Student: A tryptophan on a helix stands out at this site. The target is a PhoP family transcriptional regulator from Actinomycetes, and the binder is an antibody Fv.

Target sequence: MLAVQDVRLDPSTRQVWRGEREIRLSRKEFQLLHALMARPDDIVTRGELMADVWQTSFYTNSKTIDVHLGWLRRKLDDDPRNPTLITTHRGRGLRFESAAPVPG

Starting design: VH: EVQLVQSGAEVKKPGSSVKVSCKASGGSFRDSSFSWVRQAPGQGLEWMGVIVIFFDVTNYAQKFQGRVTITADESTSTAYMELSSLRSEDTAVYYCARKDHLRNSETSWGQGTLVTVSS VL: NFMLTQPHSVSESPGKTVTISCTRSSGSIDNDDVQWYQQRPGSAPTTVIYEDSRRPSGVPDRFSGSIDSSSNSASLTISGLKTEDEADYYCQSEGGSIEEMVFGGGTKLTVL

The two are predicted to dock like this:
Amino acid sequence: MLAVQDVRLDPSTRQVWRGEREIRLSRKEFQLLHALMARPDDIVTRGELMADVWQTSFYTNSKTIDVHLGWLRRKLDDDPRNPTLITTHRGRGLRFESAAPVPG
Amino acid sequence: EVQLVQSGAEVKKPGSSVKVSCKASGGSFRDSSFSWVRQAPGQGLEWMGVIVIFFDVTNYAQKFQGRVTITADESTSTAYMELSSLRSEDTAVYYCARKDHLRNSETSWGQGTLVTVSS
Amino acid sequence: NFMLTQPHSVSESPGKTVTISCTRSSGSIDNDDVQWYQQRPGSAPTTVIYEDSRRPSGVPDRFSGSIDSSSNSASLTISGLKTEDEADYYCQSEGGSIEEMVFGGGTKLTVL
Repeated sequence: MLAVQDVRLDPSTRQVWRGEREIRLSRKEFQLLHALMARPDDIVTRGELMADVWQTSFYTNSKTIDVHLGWLRRKLDDDPRNPTLITTHRGRGLRFESAAPVPG
Repeated sequence: EVQLVQSGAEVKKPGSSVKVSCKASGGSFRDSSFSWVRQAPGQGLEWMGVIVIFFDVTNYAQKFQGRVTITADESTSTAYMELSSLRSEDTAVYYCARKDHLRNSETSWGQGTLVTVSS
Repeated sequence: NFMLTQPHSVSESPGKTVTISCTRSSGSIDNDDVQWYQQRPGSAPTTVIYEDSRRPSGVPDRFSGSIDSSSNSASLTISGLKTEDEADYYCQSEGGSIEEMVFGGGTKLTVL
């Protein structure tokens, strides 16, 4: 069981919760979330995500990750314009935050 | 109930273009993606490309890159596939296939559109 | 960049059980959901299994899907075969690009 902020993820059952609400994810959305929550506050590179989730060392752009991230954020209620769970770090990768960023 | 109704059969000359429509009813059009899949006579299923409506993202199979254009019109709940520079080997039945991303529902298939390319 | 390999044809008698395999050439079969489509002659494909083992409403429970990680394959099993099950069957999984559909070559099921 991984738990970061109010998100819980059970790798053995593939169940995910946001608070008390269970979230149904596609397989790729689950694998993406799992890869990020396994390393909270670490930047996971897009190359690592393609290797770990899509099992390929070859990719021509990051749109595949971005579309799945977009669905994942919608299902988790994580606003892409002001994210509190998953942040994008341009040129570096994605990070699951251990605590919600303080608004500026 | 999700239903997909495609436009009727077409006969085309080599070098021309064809545009096939796929009108969706039921479910959420905005939360869907639409793939186009073709099947030449006696052959298997061949993926051509997809449009992901909510993000306005298209992805085309390398074989069709430069000849295929997939679009959608939310106001009419209709997806389109246009294939240009037609040749005889483009003779096939063309299917639309719909997936709803928020419900993880099964793929729904249109009835197919026969496109015959002959001189 | 993977392929899905199916037998070209299988046959079995009414009332019996048949299994159609779908072997993935690279990467793990466990990483992407597998769908199965039935296509009767002259008809559009219809989904009989999605998400590895789920059945759409109206598909009888004699259709089942399974995954075998050790052989890197998926299987469609049809028990209690009926003559109406005679069709082409395609497995499909998502490829490495956005919503890419990778199809197996198809399997012609003959019910003798």

How do they meet?

Tutor: The structures and binding outcomes here all come from computation, and none is measured. Numbering is sequential along each chain; H: and L: mark the heavy and light chains, and unprefixed residues are the target's.

That tryptophan, Trp71, is surrounded by H:Val52, H:Phe54, H:Phe55, H:His101 and H:Leu102. Acidic binder residues pair with Arg24, Arg27, Lys28 and Arg74. Each step starts from the working design, meaning the best so far.

Student: How does L:D32N, in CDR-L1, look for binding?

Tutor: Unremarkable, with predicted binding about unchanged, so the working design stays. L:Asp32 forms a salt bridge with Lys28, whereas neutral asparagine only grazes Arg27 and Lys28. That bridge seems dispensable.

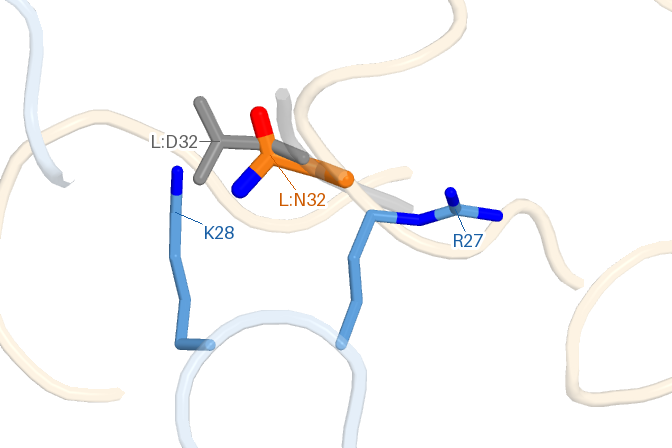
L:D32N beside Arg27 and Lys28, with the old side chain gray, the new one orange and target residues blue. Each close-up shows one of several predicted models, with close polar atoms joined by dashes; the text counts only contacts that most of the models share.

Student: Does H:D31G in CDR-H1, with L:D33G in CDR-L1, make a better binder?

Tutor: No, it is predicted to be poorer and is set aside. The glycines give up salt bridges to Arg74 and Arg27, respectively. L:Glu51 also loses Arg24 and H:Leu102 loses Lys75, while L:Asp52 gains Arg14 and L:Ile98 gains Asn61. Lost charge pairing is a plausible cause, but neither edit can be singled out.

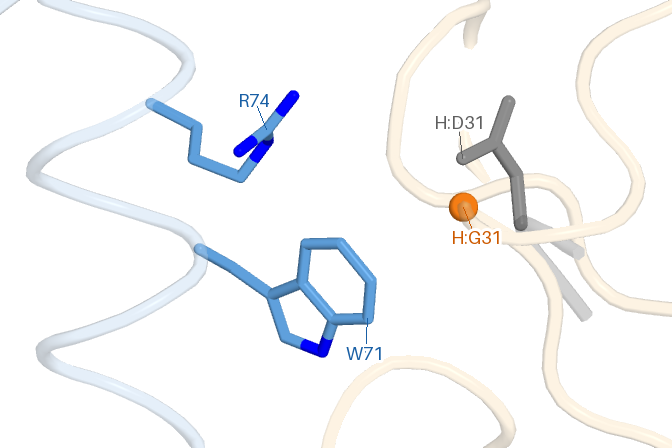
H:D31G with Trp71 and Arg74.

Student: After H:L102M, in CDR-H3, does the antibody bind more or less avidly?

Tutor: More avidly, by prediction, and the edit joins the working design. Leucine lies against Trp71 and Lys75; methionine keeps both and reaches Arg74 too. Its longer, flexible chain probably fits better along the ring and the hydrocarbon stems of those basic residues.

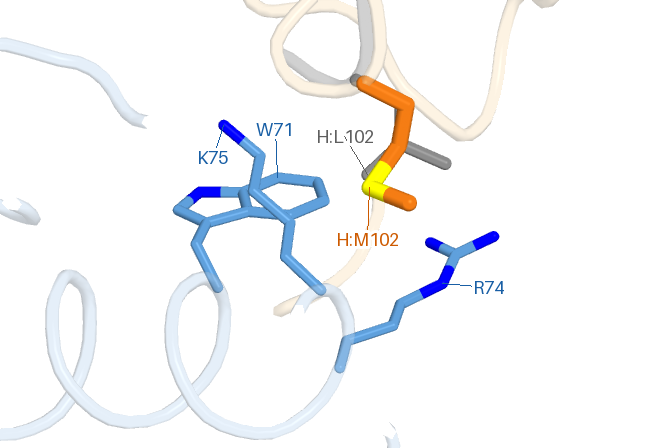
H:L102M with Trp71, Arg74 and Lys75.

Student: Is H:F54L, in CDR-H2, an upgrade?

Tutor: It is a sideways move in modelled binding and is not kept. Phenylalanine touches Trp71 and Arg74, leucine only Arg74. H:Met102 also leaves Trp71, and L:Asn31 loses a backbone hydrogen bond to Gln31. L:Glu99 settles against Trp71, perhaps compensating.

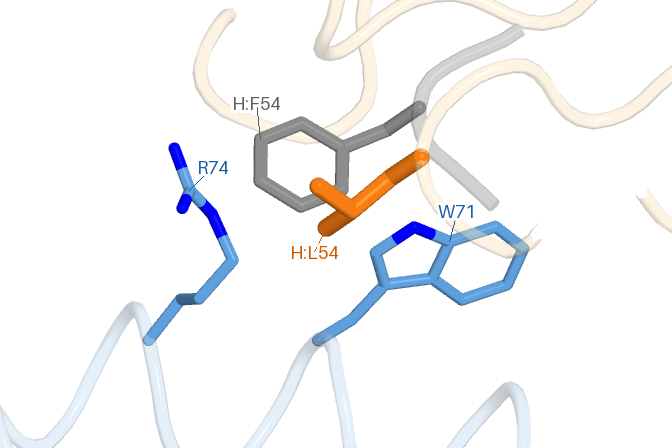
H:F54L with Trp71 and Arg74.

Student: Does L:G96D, in CDR-L3, give the target a stronger partner?

Tutor: An equivalent one is predicted, so glycine stays. Either residue merely brushes Trp54 and Thr64, and the added charge finds no partner.

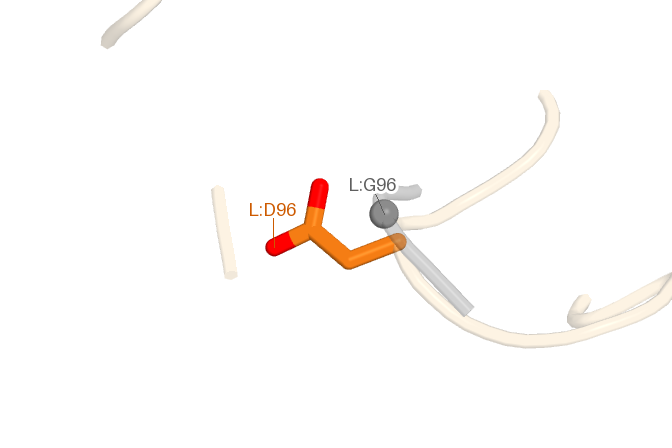
L:G96D, with no target residue near enough to draw.

Student: Which way does H:F54H shift affinity?

Tutor: Neither way appreciably, as computed, so phenylalanine stays. Histidine retains Trp71 and gives up Arg74, the reverse of leucine. This CDR-H2 position apparently tolerates losing either contact.

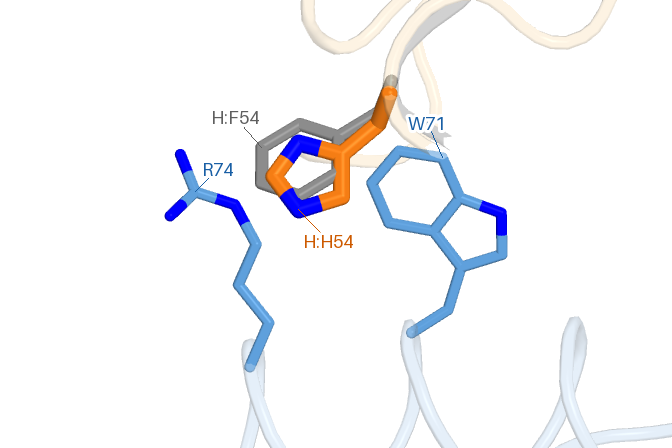
H:F54H with Trp71 and Arg74.

Student: How does L:E94G, in CDR-L3, look?

Tutor: Expected binding is much the same, and the edit is left out. Glutamate only skims Lys28 and His68, and glycine has no lasting contact. H:Phe54 and H:Met102 slip off Trp71, and L:Asn31 loses its backbone bond to Gln31; the contacts don't explain why that costs so little.

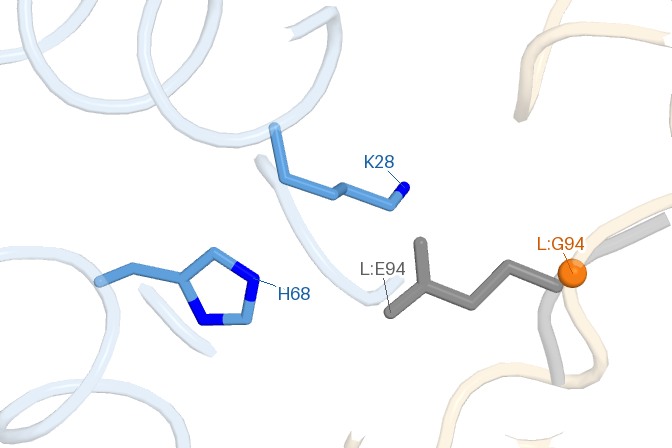
L:E94G with Lys28 and His68.

Student: Is the version with H:D31G and L:G96A a better binder?

Tutor: No, it is modelled as poorer, and neither edit stays. H:Gly31 cannot form the Arg74 salt bridge, and H:Met102 loses Arg74 too. L:Ala96 still grazes Trp54 but no longer Thr64. The losses at Arg74 look the likelier cause, though the pairing leaves that open.

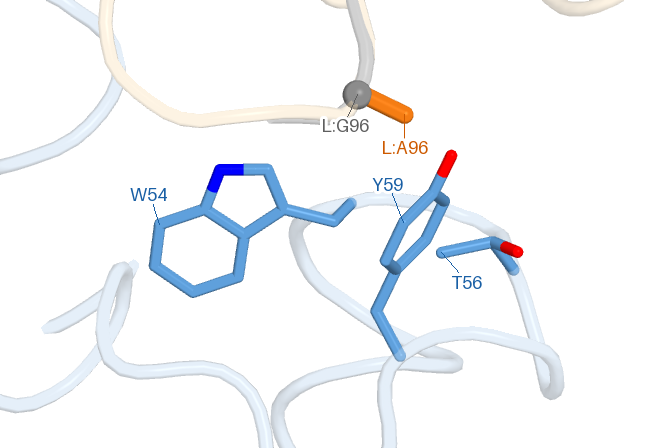
L:G96A with Trp54, Thr56 and Tyr59.

Student: With H:D31M, plus L:D30Y in CDR-L1, is binding more or less avid?

Tutor: Far less avid in the prediction, so both are dropped. H:Met31 rests on Trp71 instead of pairing with Arg74. L:Tyr30 preserves the backbone hydrogen bond to Arg27, while L:Asn31 loses its own to Gln31. Removing negative charges beside a basic surface may be responsible, but each edit's share is unknown.

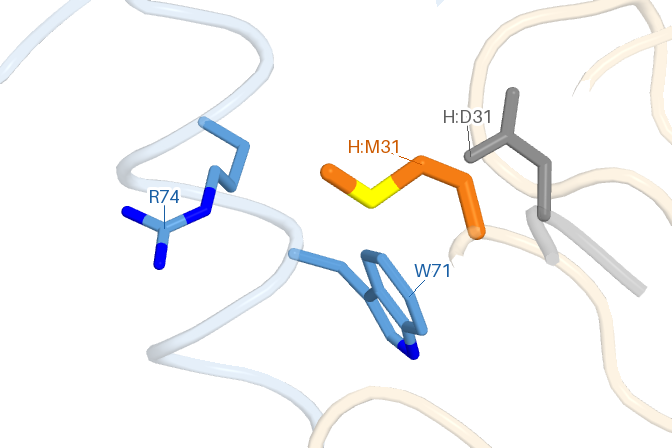
H:D31M with Trp71 and Arg74.

Student: Is H:R103T, in CDR-H3, an upgrade?

Tutor: Yes, a predicted upgrade, and it is carried forward. Arginine has no stable contact, whereas threonine makes a backbone hydrogen bond to Arg24. Neighboring H:Asn104 gains hydrogen bonds to Lys75 and the Arg24 backbone, although the L:Asn31 backbone bond to Gln31 goes. Shedding a bulky positive side chain may let the loop settle against these basic residues.

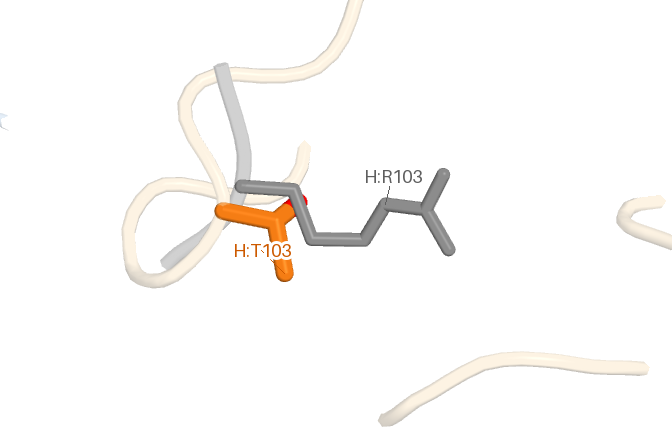
H:R103T, with no target residue near enough to draw.

Student: Does L:S97D, in CDR-L3, make a stronger partner?

Tutor: No, a comparable one in the model, so serine remains. Serine has no persistent contact and aspartate scarcely reaches Asn61, apparently too little to matter.

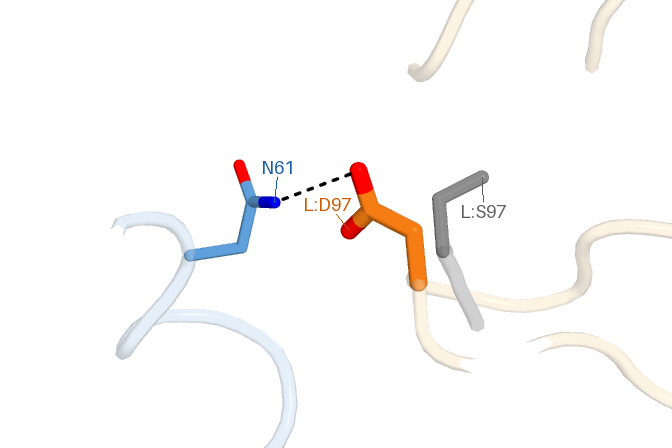
L:S97D with Asn61.

Student: In which direction do L:I98V and L:E99H, both in CDR-L3, move affinity?

Tutor: Predicted affinity rises, and both enter the working design. L:Val98 keeps isoleucine's contacts with Lys63 and Thr64 and adds Val67. Where glutamate has no steady partner, L:His99 nestles against Val67 and His68 and hydrogen-bonds to Trp71. H:Val57 also reaches Lys63, and backbone bonds link L:Ser28 to Gln55 and L:Asn31 to Gln31. A smaller branched side chain beside a polar ring seems to suit this helix, but the credit belongs to the pair.

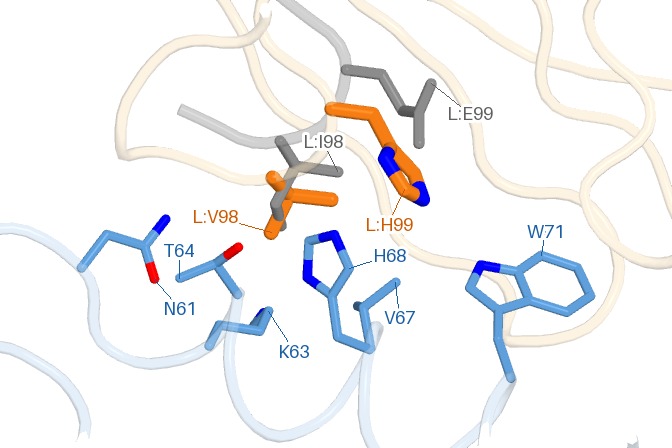
L:I98V and L:E99H with Asn61, Lys63, Thr64, Val67, His68 and Trp71.

Student: How does H:V52F, in CDR-H2, look together with L:H99W?

Tutor: Poor; computed binding deteriorates, and the working design stands. H:Phe52 keeps Trp71 and adds Val67, which H:Phe55 also picks up. L:Trp99 adds Thr64 but lacks histidine's hydrogen bond to Trp71. H:Phe54 loses Trp71, and CDR-L1 loses hydrogen bonds to Gln55 and Gln31. Together, the larger rings may crowd the interface.

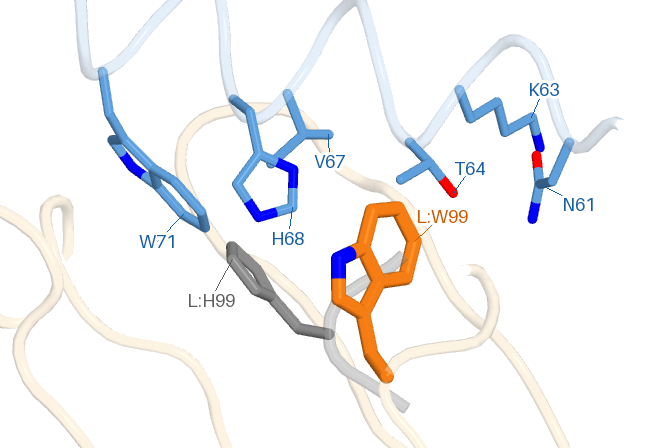
L:H99W with Asn61, Lys63, Thr64, Val67, His68 and Trp71.

Student: Does H:H101V, in CDR-H3, yield a better binder?

Tutor: No, a poorer one is expected, so histidine stays. Valine preserves both the Trp71 packing and the backbone bond to Lys75. However, H:Asn104 lets go of Arg24 and Lys75, while H:Thr58 gains a backbone bond to Lys63. Histidine may therefore help by supporting the loop's shape.

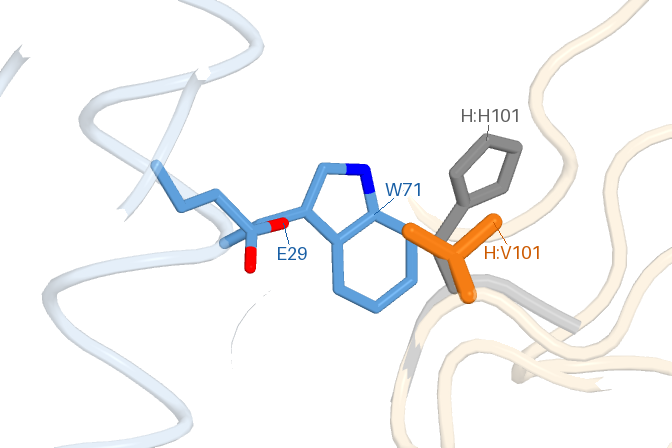
H:H101V with Glu29 and Trp71.

Student: After H:V57D, in CDR-H2, is binding more or less avid?

Tutor: Apparently neither; predicted binding is level, and valine is retained. Valine lies against Lys63 and Val67. Aspartate keeps Lys63 and forms a salt bridge with it but loses Val67, seemingly an even trade.

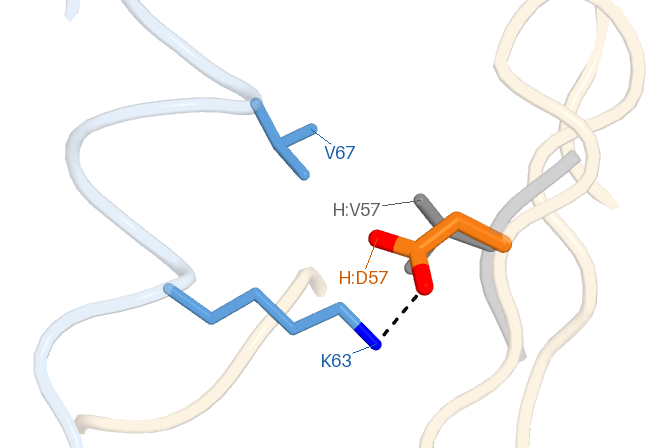
H:V57D with Lys63 and Val67.

Student: Which design comes out best overall?

Tutor: The one carrying H:L102M, H:R103T, L:I98V and L:E99H. Its predicted binding is far better than the starting design's, and its interface is modelled with confidence.

Final design: VH: EVQLVQSGAEVKKPGSSVKVSCKASGGSFRDSSFSWVRQAPGQGLEWMGVIVIFFDVTNYAQKFQGRVTITADESTSTAYMELSSLRSEDTAVYYCARKDHMTNSETSWGQGTLVTVSS VL: NFMLTQPHSVSESPGKTVTISCTRSSGSIDNDDVQWYQQRPGSAPTTVIYEDSRRPSGVPDRFSGSIDSSSNSASLTISGLKTEDEADYYCQSEGGSVHEMVFGGGTKLTVL

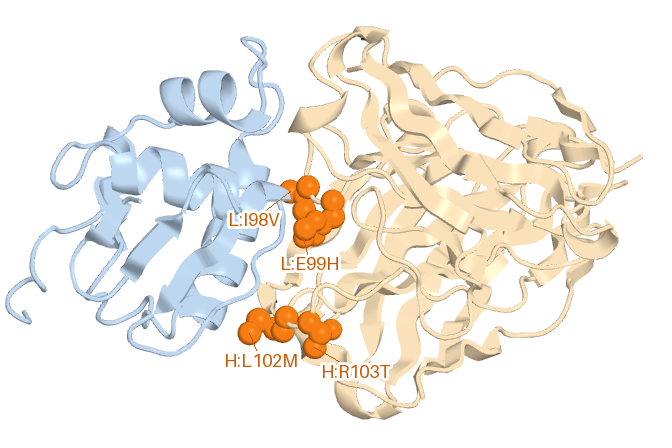
The final complex, with the target pale blue, the binder pale orange and side chains that differ from the start as orange spheres.

Student: What does this target want from a binder?

Tutor: The predictions favor hydrophobic and aromatic side chains around Trp71, supplied by H:Val52, H:Phe54, H:Phe55, H:His101 and flexible H:Met102. Around Val67, they favor compact L:Val98 paired with L:His99, a ring that both packs and hydrogen-bonds. Near Arg24, they prefer small, neutral H:Thr103 to arginine, with H:Asn104 providing hydrogen bonds.

They also favor acids facing the basic residues, probably including H:Asp31 opposite Arg74: every variant lacking it fares worse, although each carries a second edit. L:Asp32 and H:Phe54 tolerate the replacements tried, and extra acids at H:57, L:96 or L:97 bring no clear gain. The predictions argue against stripping several acids at once, putting valine at H:101, or placing large rings at H:52 and L:99 together.